Student: The target is a TPR-like protein from Neocallimastigaceae, possibly a single domain of it.

Target sequence: MNKQTLDDKRKKLDIGQENRLKGNKYFKEKDYKNALKCYHIALLYTTGLKSTYDFGPKIDDEKLNEDIDKCLISIYNNMALCLMKTAKYERAVQSCTKVLDIEDYNDKALYRRGRSYLALQKFDLAEKDLKKAANINSTDSGIKEALNQLKKEKVKYEKEKNEAMKKMSKKMFES

Starting minibinder: SERLEALKEVFADIAEEDVGMEPSEVVTELNDLAGRFTLDDLRDLLSYVVSLGLISEEQGRQVERNAQ

Predicted complex (target, then binder):
């Protein structure tokens, strides 16, 4: 085990954590632009730190890798919320997907990705994520409310689509 | 490397997001990151970051000189 290499990784993780916490402060102030800036800086220091990124001899410290994963999950989950608050739903989907690549059972990320898909009117994708979140956390009222909203929005979308098709058919018939 | 490509993705996201990161702030972070790379990998990263419009070519050369 190269102790100097592990110490260097821990130092970079610490810089990432400092920027994550700075971003959280801006988030509490509803300064989503500066929060996102801090979260991106945090990613510059934390991305690529796990032993699965090869720097030469394989070095595997399970505690360090867990801490890196927890930091990344926290950063991406908070970024997703910032992006949702600023209506950047396609970007929020990407941030949630990064969480789910690490931890596919993360109910917070499934919930946020599902809501982002709903805002994008991607109803099948939203339903898949929200139902999986509900299976993991069956008593969460926010997930239940999102599923109810999905049902209503899907019906509304299909009604508007059918009315538009009806108008198009009538217009073609008259010309 | 996968590490280099992961960092390029973060810089691409910074460029695409309207996060208000000034070129001088990008240079500061690149100077801090420079020691993590061989000179060839650093040059590749800097060329990409310049291509994103995050810093000028002159600023990229400054980071490279500072890393040597």
């Amino acid at each position: 085990m190269n102790k100097q290499t592990l110490d260097d990784k821990r130092k970079k993780l610490d810089i990432g954590q400092e920027n994550r916490l700075k971003g959280n402060k801006y988030f509490k102030e509803k300064d989503y632009k500066n929060a996102l800036k801090c979260y991106h800086i945090a990613l510059l220091y934390t991305t690529g730190l796990k032993s699965t990124y090869d720097f030469g001899p394989k070095i595997d410290d399970e505690k360090l890798n867990e801490d890196i994963d927890k930091c990344l999950i926290s950063i991406y989950n908070n970024m997703a919320l910032c992006l949702m608050k600023t209506a950047k739903y396609e970007r929020a989907v990407q941030s949630c997907t990064k969480v789910l690549d690490i931890e596919d059972y993360n109910d917070k990320a499934l919930y946020r990705r599902g809501r982002s898909y709903l805002a994008l009117q991607k109803f099948d994708l939203a339903e898949k994520d929200l139902k999986k979140a509900a299976n993991i956390n069956s008593t969460d009222s926010g997930i239940k409310e999102a599923l109810n909203q999905l049902k209503k929005e899907k019906v509304k979308y299909e009604k508007e689509k059918n009315e538009a098709m009806k108008k198009m058919s009538k217009k073609m018939f008259e010309s | 490397s996968e590490r280099l490509e992961a960092l390029k993705e973060v810089f691409a996201d910074i460029a695409e997001e309207d996060v208000g990161m000034e070129p001088s702030e990008v240079v500061t972070e690149l100077n801090d990151l420079a020691g993590r790379f061989t000179l060839d990998d650093l040059r590749d990263l800097l060329s990409y970051v310049v291509s994103l419009g995050l810093i000028s070519e002159e600023q990229g050369r400054q980071v490279e000189r500072n890393a040597q």

None of these binders has been made or tested, so every structure and binding effect here is a prediction. How is binding affected by F11Y in the binder?

Tutor: Very negatively, by prediction. The binder's Phe11, in helix 1, rests against the target's Leu44. Tyr11 has no lasting contact, and the binder sits differently. The added hydroxyl may be hard to accommodate in a nonpolar spot. The start remains our working design.

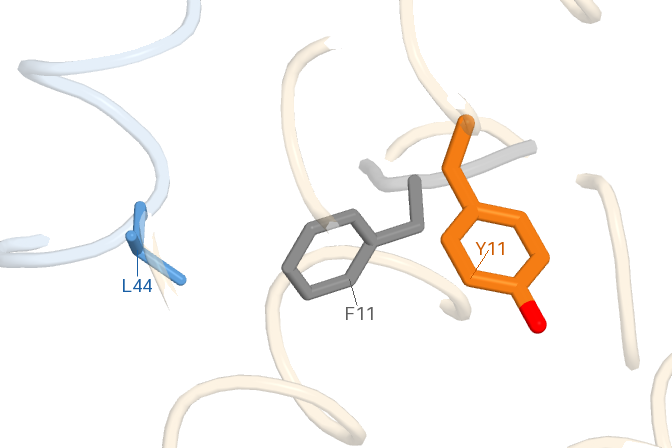
F11Y beside the target's Leu44, with the old side chain gray, the new one orange and target residues blue. These views use one predicted model apiece and draw its polar contacts as dashes; a bond that most other predictions lack is treated as absent in the text.

Student: What does E2Q/E29R do to binding?

Tutor: It greatly weakens predicted binding. In helix 1, Glu2 lies against the target's Tyr53, while Glu29 in helix 2 touches target Leu44 and hydrogen-bonds to Tyr45. Neither replacement holds a contact, and the pose shifts. Either change could be responsible.

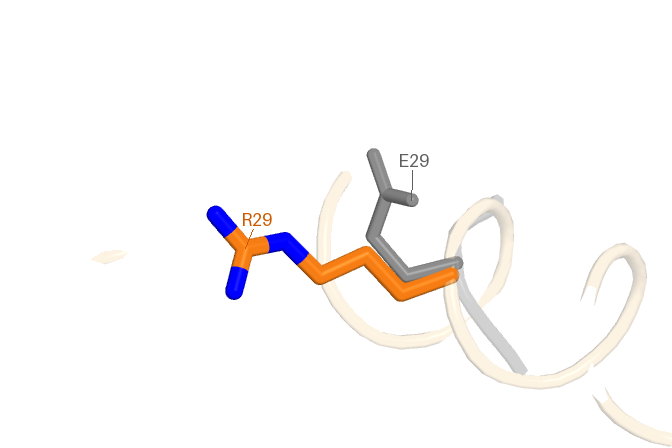
E29R, with the old binder overlaid on the new pose and no target residue near enough to draw.

Student: Hypothetically, would V10A/E17L make this binder worse or better?

Tutor: Much worse, as modelled. Val10 in helix 1 nestles against target Leu43, Leu44 and Thr47, whereas alanine only grazes the surface. Further along, Leu17 reaches target Leu83, Lys88 and Arg91 but cannot form Glu17's salt bridge to Arg91. The binder's Arg36 loses contacts too. Lost hydrophobic bulk and lost charge pairing are both plausible causes.

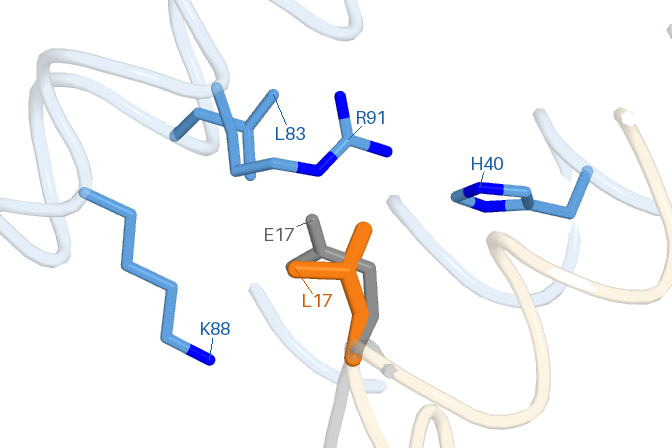
E17L among the target's His40, Leu83, Lys88 and Arg91.

Student: Give me a call on A6L: keep, cut, or indifferent?

Tutor: Indifferent; predicted binding is flat. Ala6 in helix 1 sits against target Thr47, and leucine merely brushes Thr47, Gly48 and Ser51. The extra bulk seems to find no pocket on that loop, so alanine stays.

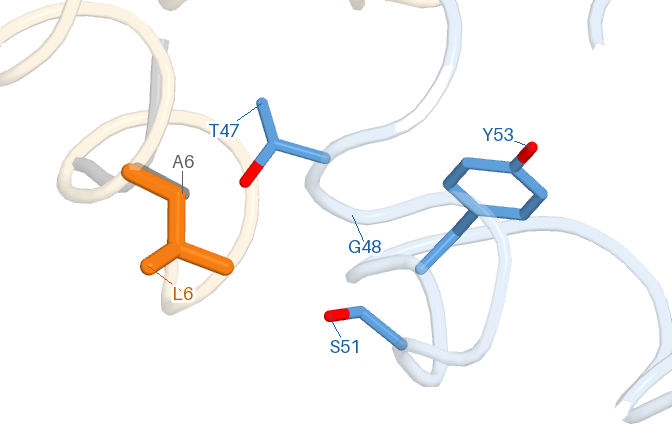
A6L near the target's Thr47, Gly48, Ser51 and Tyr53.

Student: What happens to affinity when R3K/E25F is introduced?

Tutor: Predicted affinity falls sharply. Arg3 in helix 1 leans on target Gly48, while lysine finds no stable partner. In helix 2, Phe25 gives up Glu25's salt bridge with target Lys37 to lie against Lys37 and Ile41. That new contact apparently fails to offset the pair's costs.

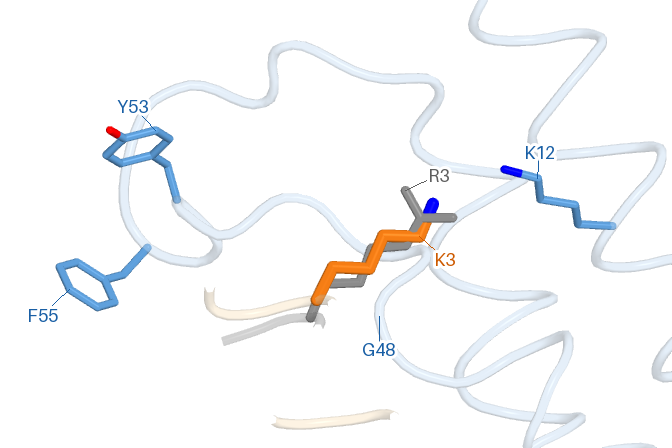
R3K with the target's Lys12, Gly48, Tyr53 and Phe55.

Student: Does D18E/E25D render the binder less effective?

Tutor: Yes, it is predicted to bind less well. Asp18, in the loop after helix 1, only skims target Lys33, and Glu18 gains a backbone hydrogen bond to it. Asp25 retains the salt bridge to target Lys37. Both charges are preserved, and the contacts don't explain the decline.

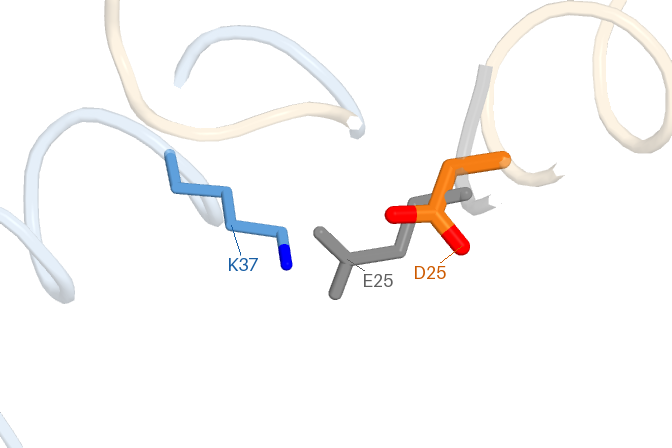
E25D beside the target's Lys37.

Student: How is binding affected by V19A/E29D?

Tutor: Negatively, in the prediction. The binder's loop residue Val19 touches target Leu36 and Lys37, but alanine reaches only Lys37. Asp29 still meets target Leu44 and hydrogen-bonds to Tyr45, and the binder's Asp32 gains a backbone hydrogen bond to target Lys12. Losing Leu36 is a reasonable suspect, though this pair can't establish that.

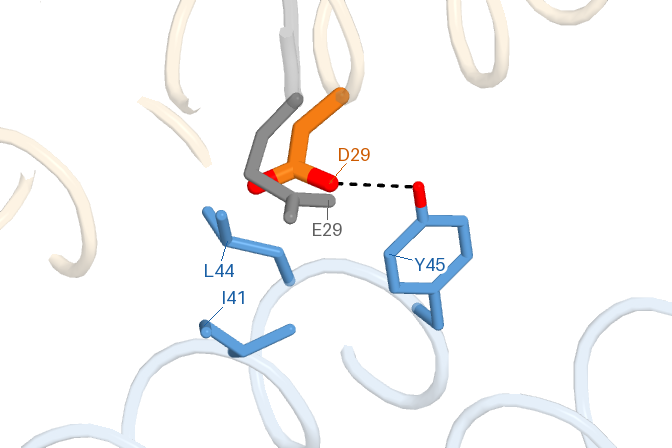
E29D with the target's Ile41, Leu44 and Tyr45.

Student: What does D18Y do to binding?

Tutor: It weakens predicted binding severely. Asp18 has just a glancing contact with target Lys33, yet with tyrosine the binder cannot be placed reliably, so there are no new contacts to interpret. Perhaps aspartate helps shape the binder's loop.

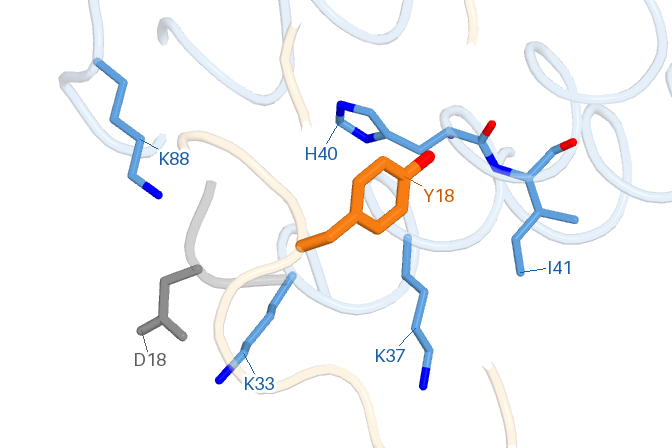
D18Y overlaid on the earlier design's pose, with the target's Lys33, Lys37, His40, Ile41 and Lys88.

Student: Would V26A make the binder worse or better?

Tutor: Better, by prediction. Neither valine nor alanine at this helix 2 position keeps contact with the target. Elsewhere, binder Arg3 gains a hydrogen bond to target Thr47's backbone, Val10 meets target His40, and Gly20 makes a backbone hydrogen bond to target Lys37. Binder Glu16 and Arg36 each lose a contact. A smaller side chain may let the helices settle differently. This variant becomes the working design.

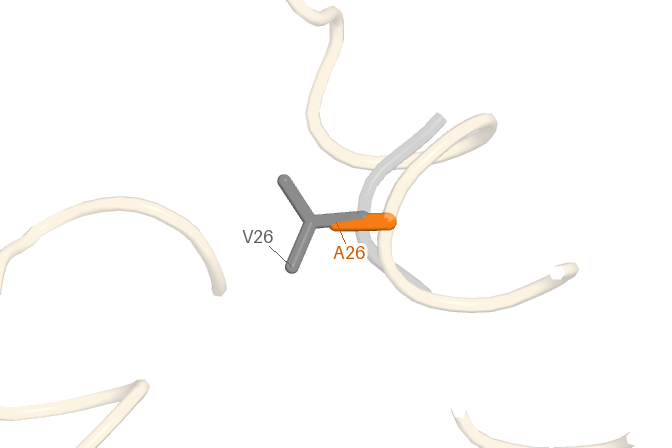
V26A, with no target residue close enough to show.

Student: Your call on D18N: keep, cut, or indifferent?

Tutor: Cut; computed binding worsens. Both residues only skim target Lys33. Binder Thr38 picks up target Phe55, while Asp32 loses a backbone hydrogen bond to target Lys12. The local contacts offer no explanation, but since the glutamate and tyrosine variants also suffer, aspartate's charge and short reach may both matter.

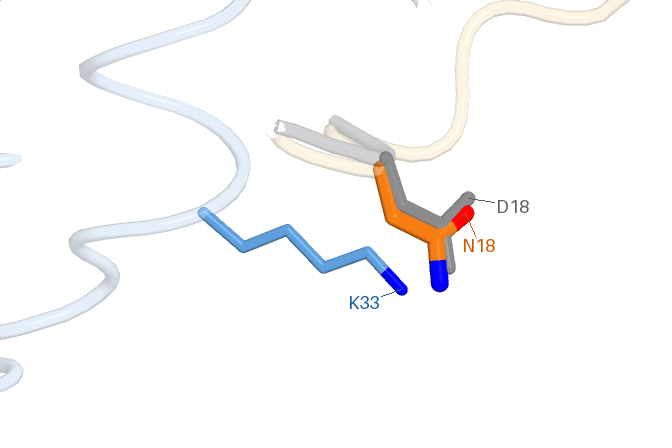
D18N beside the target's Lys33.

Student: What happens to affinity with A6L/L7V?

Tutor: Predicted affinity holds steady. Leu6 rests on target Thr47 as alanine does. Next door, Leu7 presses against target Leu44, whereas the shorter valine just brushes Leu44 and Thr47. Binder Glu16 and Arg36 regain contacts and Arg3 loses its hydrogen bond, so the effects may cancel. Neither change is carried forward.

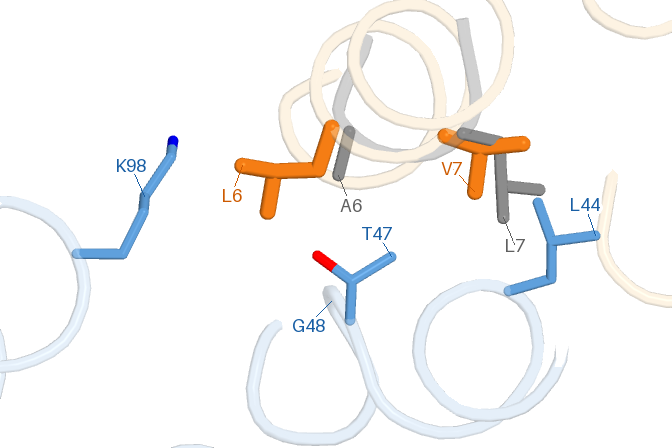
A6L/L7V with the target's Leu44, Thr47, Gly48 and Lys98.

Student: Does V19A alone render the binder less effective?

Tutor: Yes, far less effective, as modelled. Valine's snug contact with target Leu36 and Lys37 gives way to light touches on Lys33, Asn34 and Lys37. Binder Arg3, Ala6 and Gly20 lose contacts as well. With the change isolated, Val19 looks like a hydrophobic anchor for the loop.

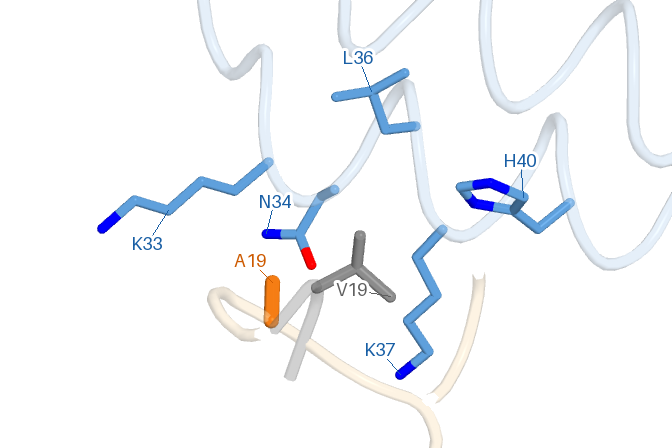
V19A among the target's Lys33, Asn34, Leu36, Lys37 and His40.

Student: How is binding affected by E29I?

Tutor: Positively, according to the prediction. Glu29 lies against target Leu44 and Tyr45, hydrogen-bonding to the latter. Isoleucine forfeits that bond but keeps both neighbors and adds target Ile41. This largely nonpolar patch probably suits a hydrocarbon better than a carboxylate. Among other shifts, binder Ile14 reaches target Leu44 and Arg3 pairs with target Asp54, while contacts with target Thr47 loosen. E29I joins V26A in the working design.

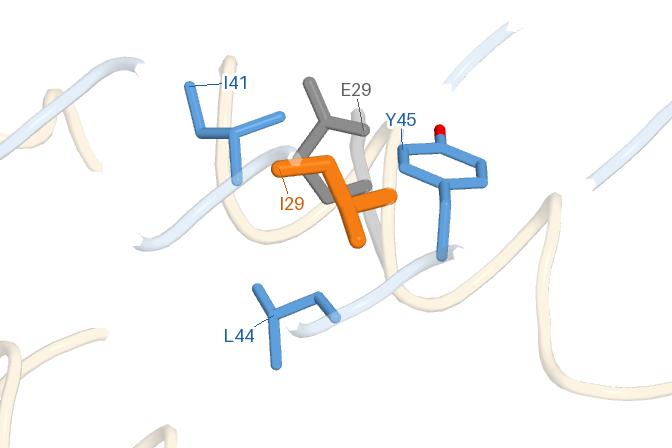
E29I with the target's Ile41, Leu44 and Tyr45.

Student: What does M21K do to binding?

Tutor: It weakens modelled binding greatly. Met21, in the binder's loop, covers target Ile41, and lysine keeps no contact. A positive charge is probably unwelcome on that hydrophobic spot, particularly near target Lys37.

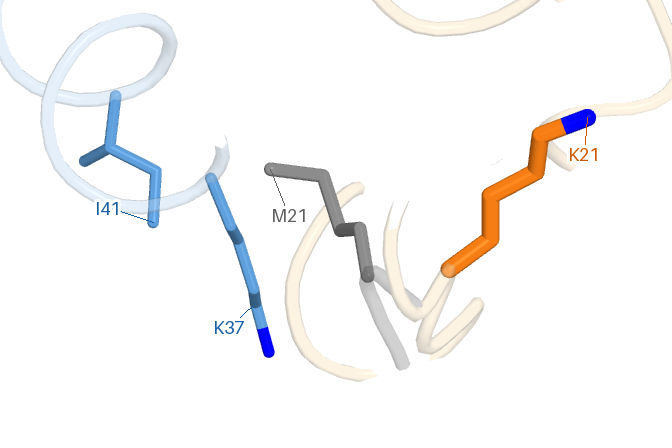
M21K near the target's Lys37 and Ile41.

Student: Hypothetically, would A6S/E25T make binding worse or better?

Tutor: Neither, by prediction. Ser6, like alanine in the working design, hardly meets target Thr47. Thr25 loses the salt bridge to target Lys37 and only grazes Ile41. Meanwhile, binder Glu16 meets target Arg91, and binder Arg36 and Thr38 make backbone hydrogen bonds to target Asp54. The bridge seems dispensable here, or these gains compensate. The working design stays as it is.

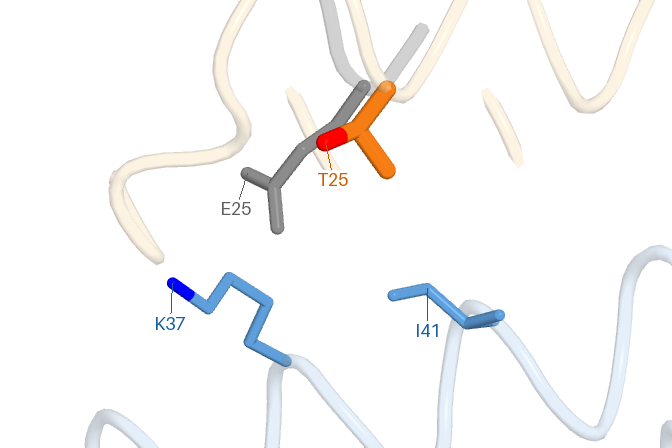
E25T near the target's Lys37 and Ile41.

Student: Give me a call on E17D/R36D: keep, cut, or indifferent?

Tutor: Keep; predicted binding improves. Glu17 forms salt bridges with target Lys88 and Arg91. The shorter Asp17 retains the Arg91 bridge, makes a backbone hydrogen bond to Lys88, touches target Leu36 and hydrogen-bonds to His40. In helix 2, Arg36 only brushes the target, whereas Asp36 forms a salt bridge with target Lys12. Binder Ala6 and Glu16 regain contacts, though Arg3 leaves target Tyr53 and Asp54 and sits near the like-charged Lys12. Both acids appear well matched to their basic neighbors, but neither can be credited alone. Both enter the working design.

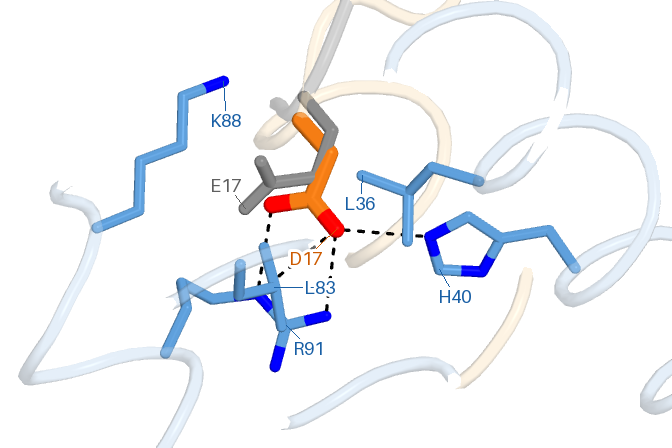
E17D among the target's Leu36, His40, Leu83, Lys88 and Arg91.

Student: What happens to affinity when I14F/V19I is introduced?

Tutor: Predicted affinity falls. Ile14 in helix 1 contacts target His40 and Leu44, and phenylalanine adds Ile41. Ile19 keeps valine's partners and adds target His40. However, binder Met21 loses target Ile41, Asp17 loses target Leu36, and Glu16 loses target Arg91. The larger side chains may crowd out their neighbors, and the pair is dropped.

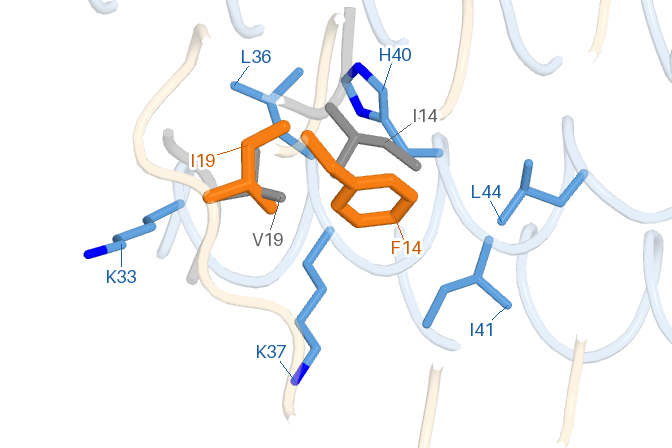
I14F/V19I with the target's Lys33, Leu36, Lys37, His40, Ile41 and Leu44.

Student: Which design comes out best overall?

Tutor: The one carrying E17D/V26A/E29I/R36D, which is predicted to bind far better than the start, with a confidently modelled interface.

Its sequence: SERLEALKEVFADIAEDDVGMEPSEAVTILNDLAGDFTLDDLRDLLSYVVSLGLISEEQGRQVERNAQ

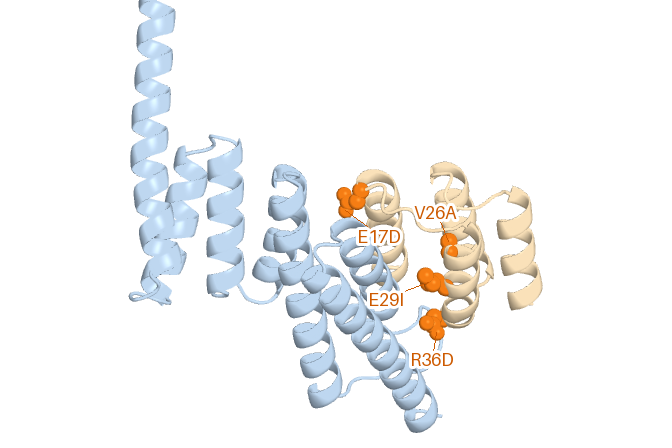
The final complex, with the target pale blue, the binder pale orange and the E17D/V26A/E29I/R36D side chains as orange spheres.

Student: So what does this target want from a binder?

Tutor: The predictions favor a hydrophobic center over the target helix that bears Leu36, Ile41, Leu44 and Tyr45. The binder supplies it through Leu7, Val10, Phe11 and Ile14 in helix 1, Val19 and Met21 in the loop, and Ile29 and Leu33 in helix 2. Off the interface, position 26 does better with alanine than valine.

Around that center, they favor acids facing the target's basic residues: binder Glu9 with target Lys98, Asp13 and Asp17 with target Arg91, and Asp36 with target Lys12. Binder Asp32 adds a hydrogen bond to target Tyr45. Glu25's bridge to target Lys37 looks less essential, and binder position 6 tolerates leucine or serine.

They argue against tyrosine at binder position 11, lysine at 21, alanine at 19, and enlarging 14 and 19 together. They also favor leaving Asp18 alone, even though it scarcely meets the target.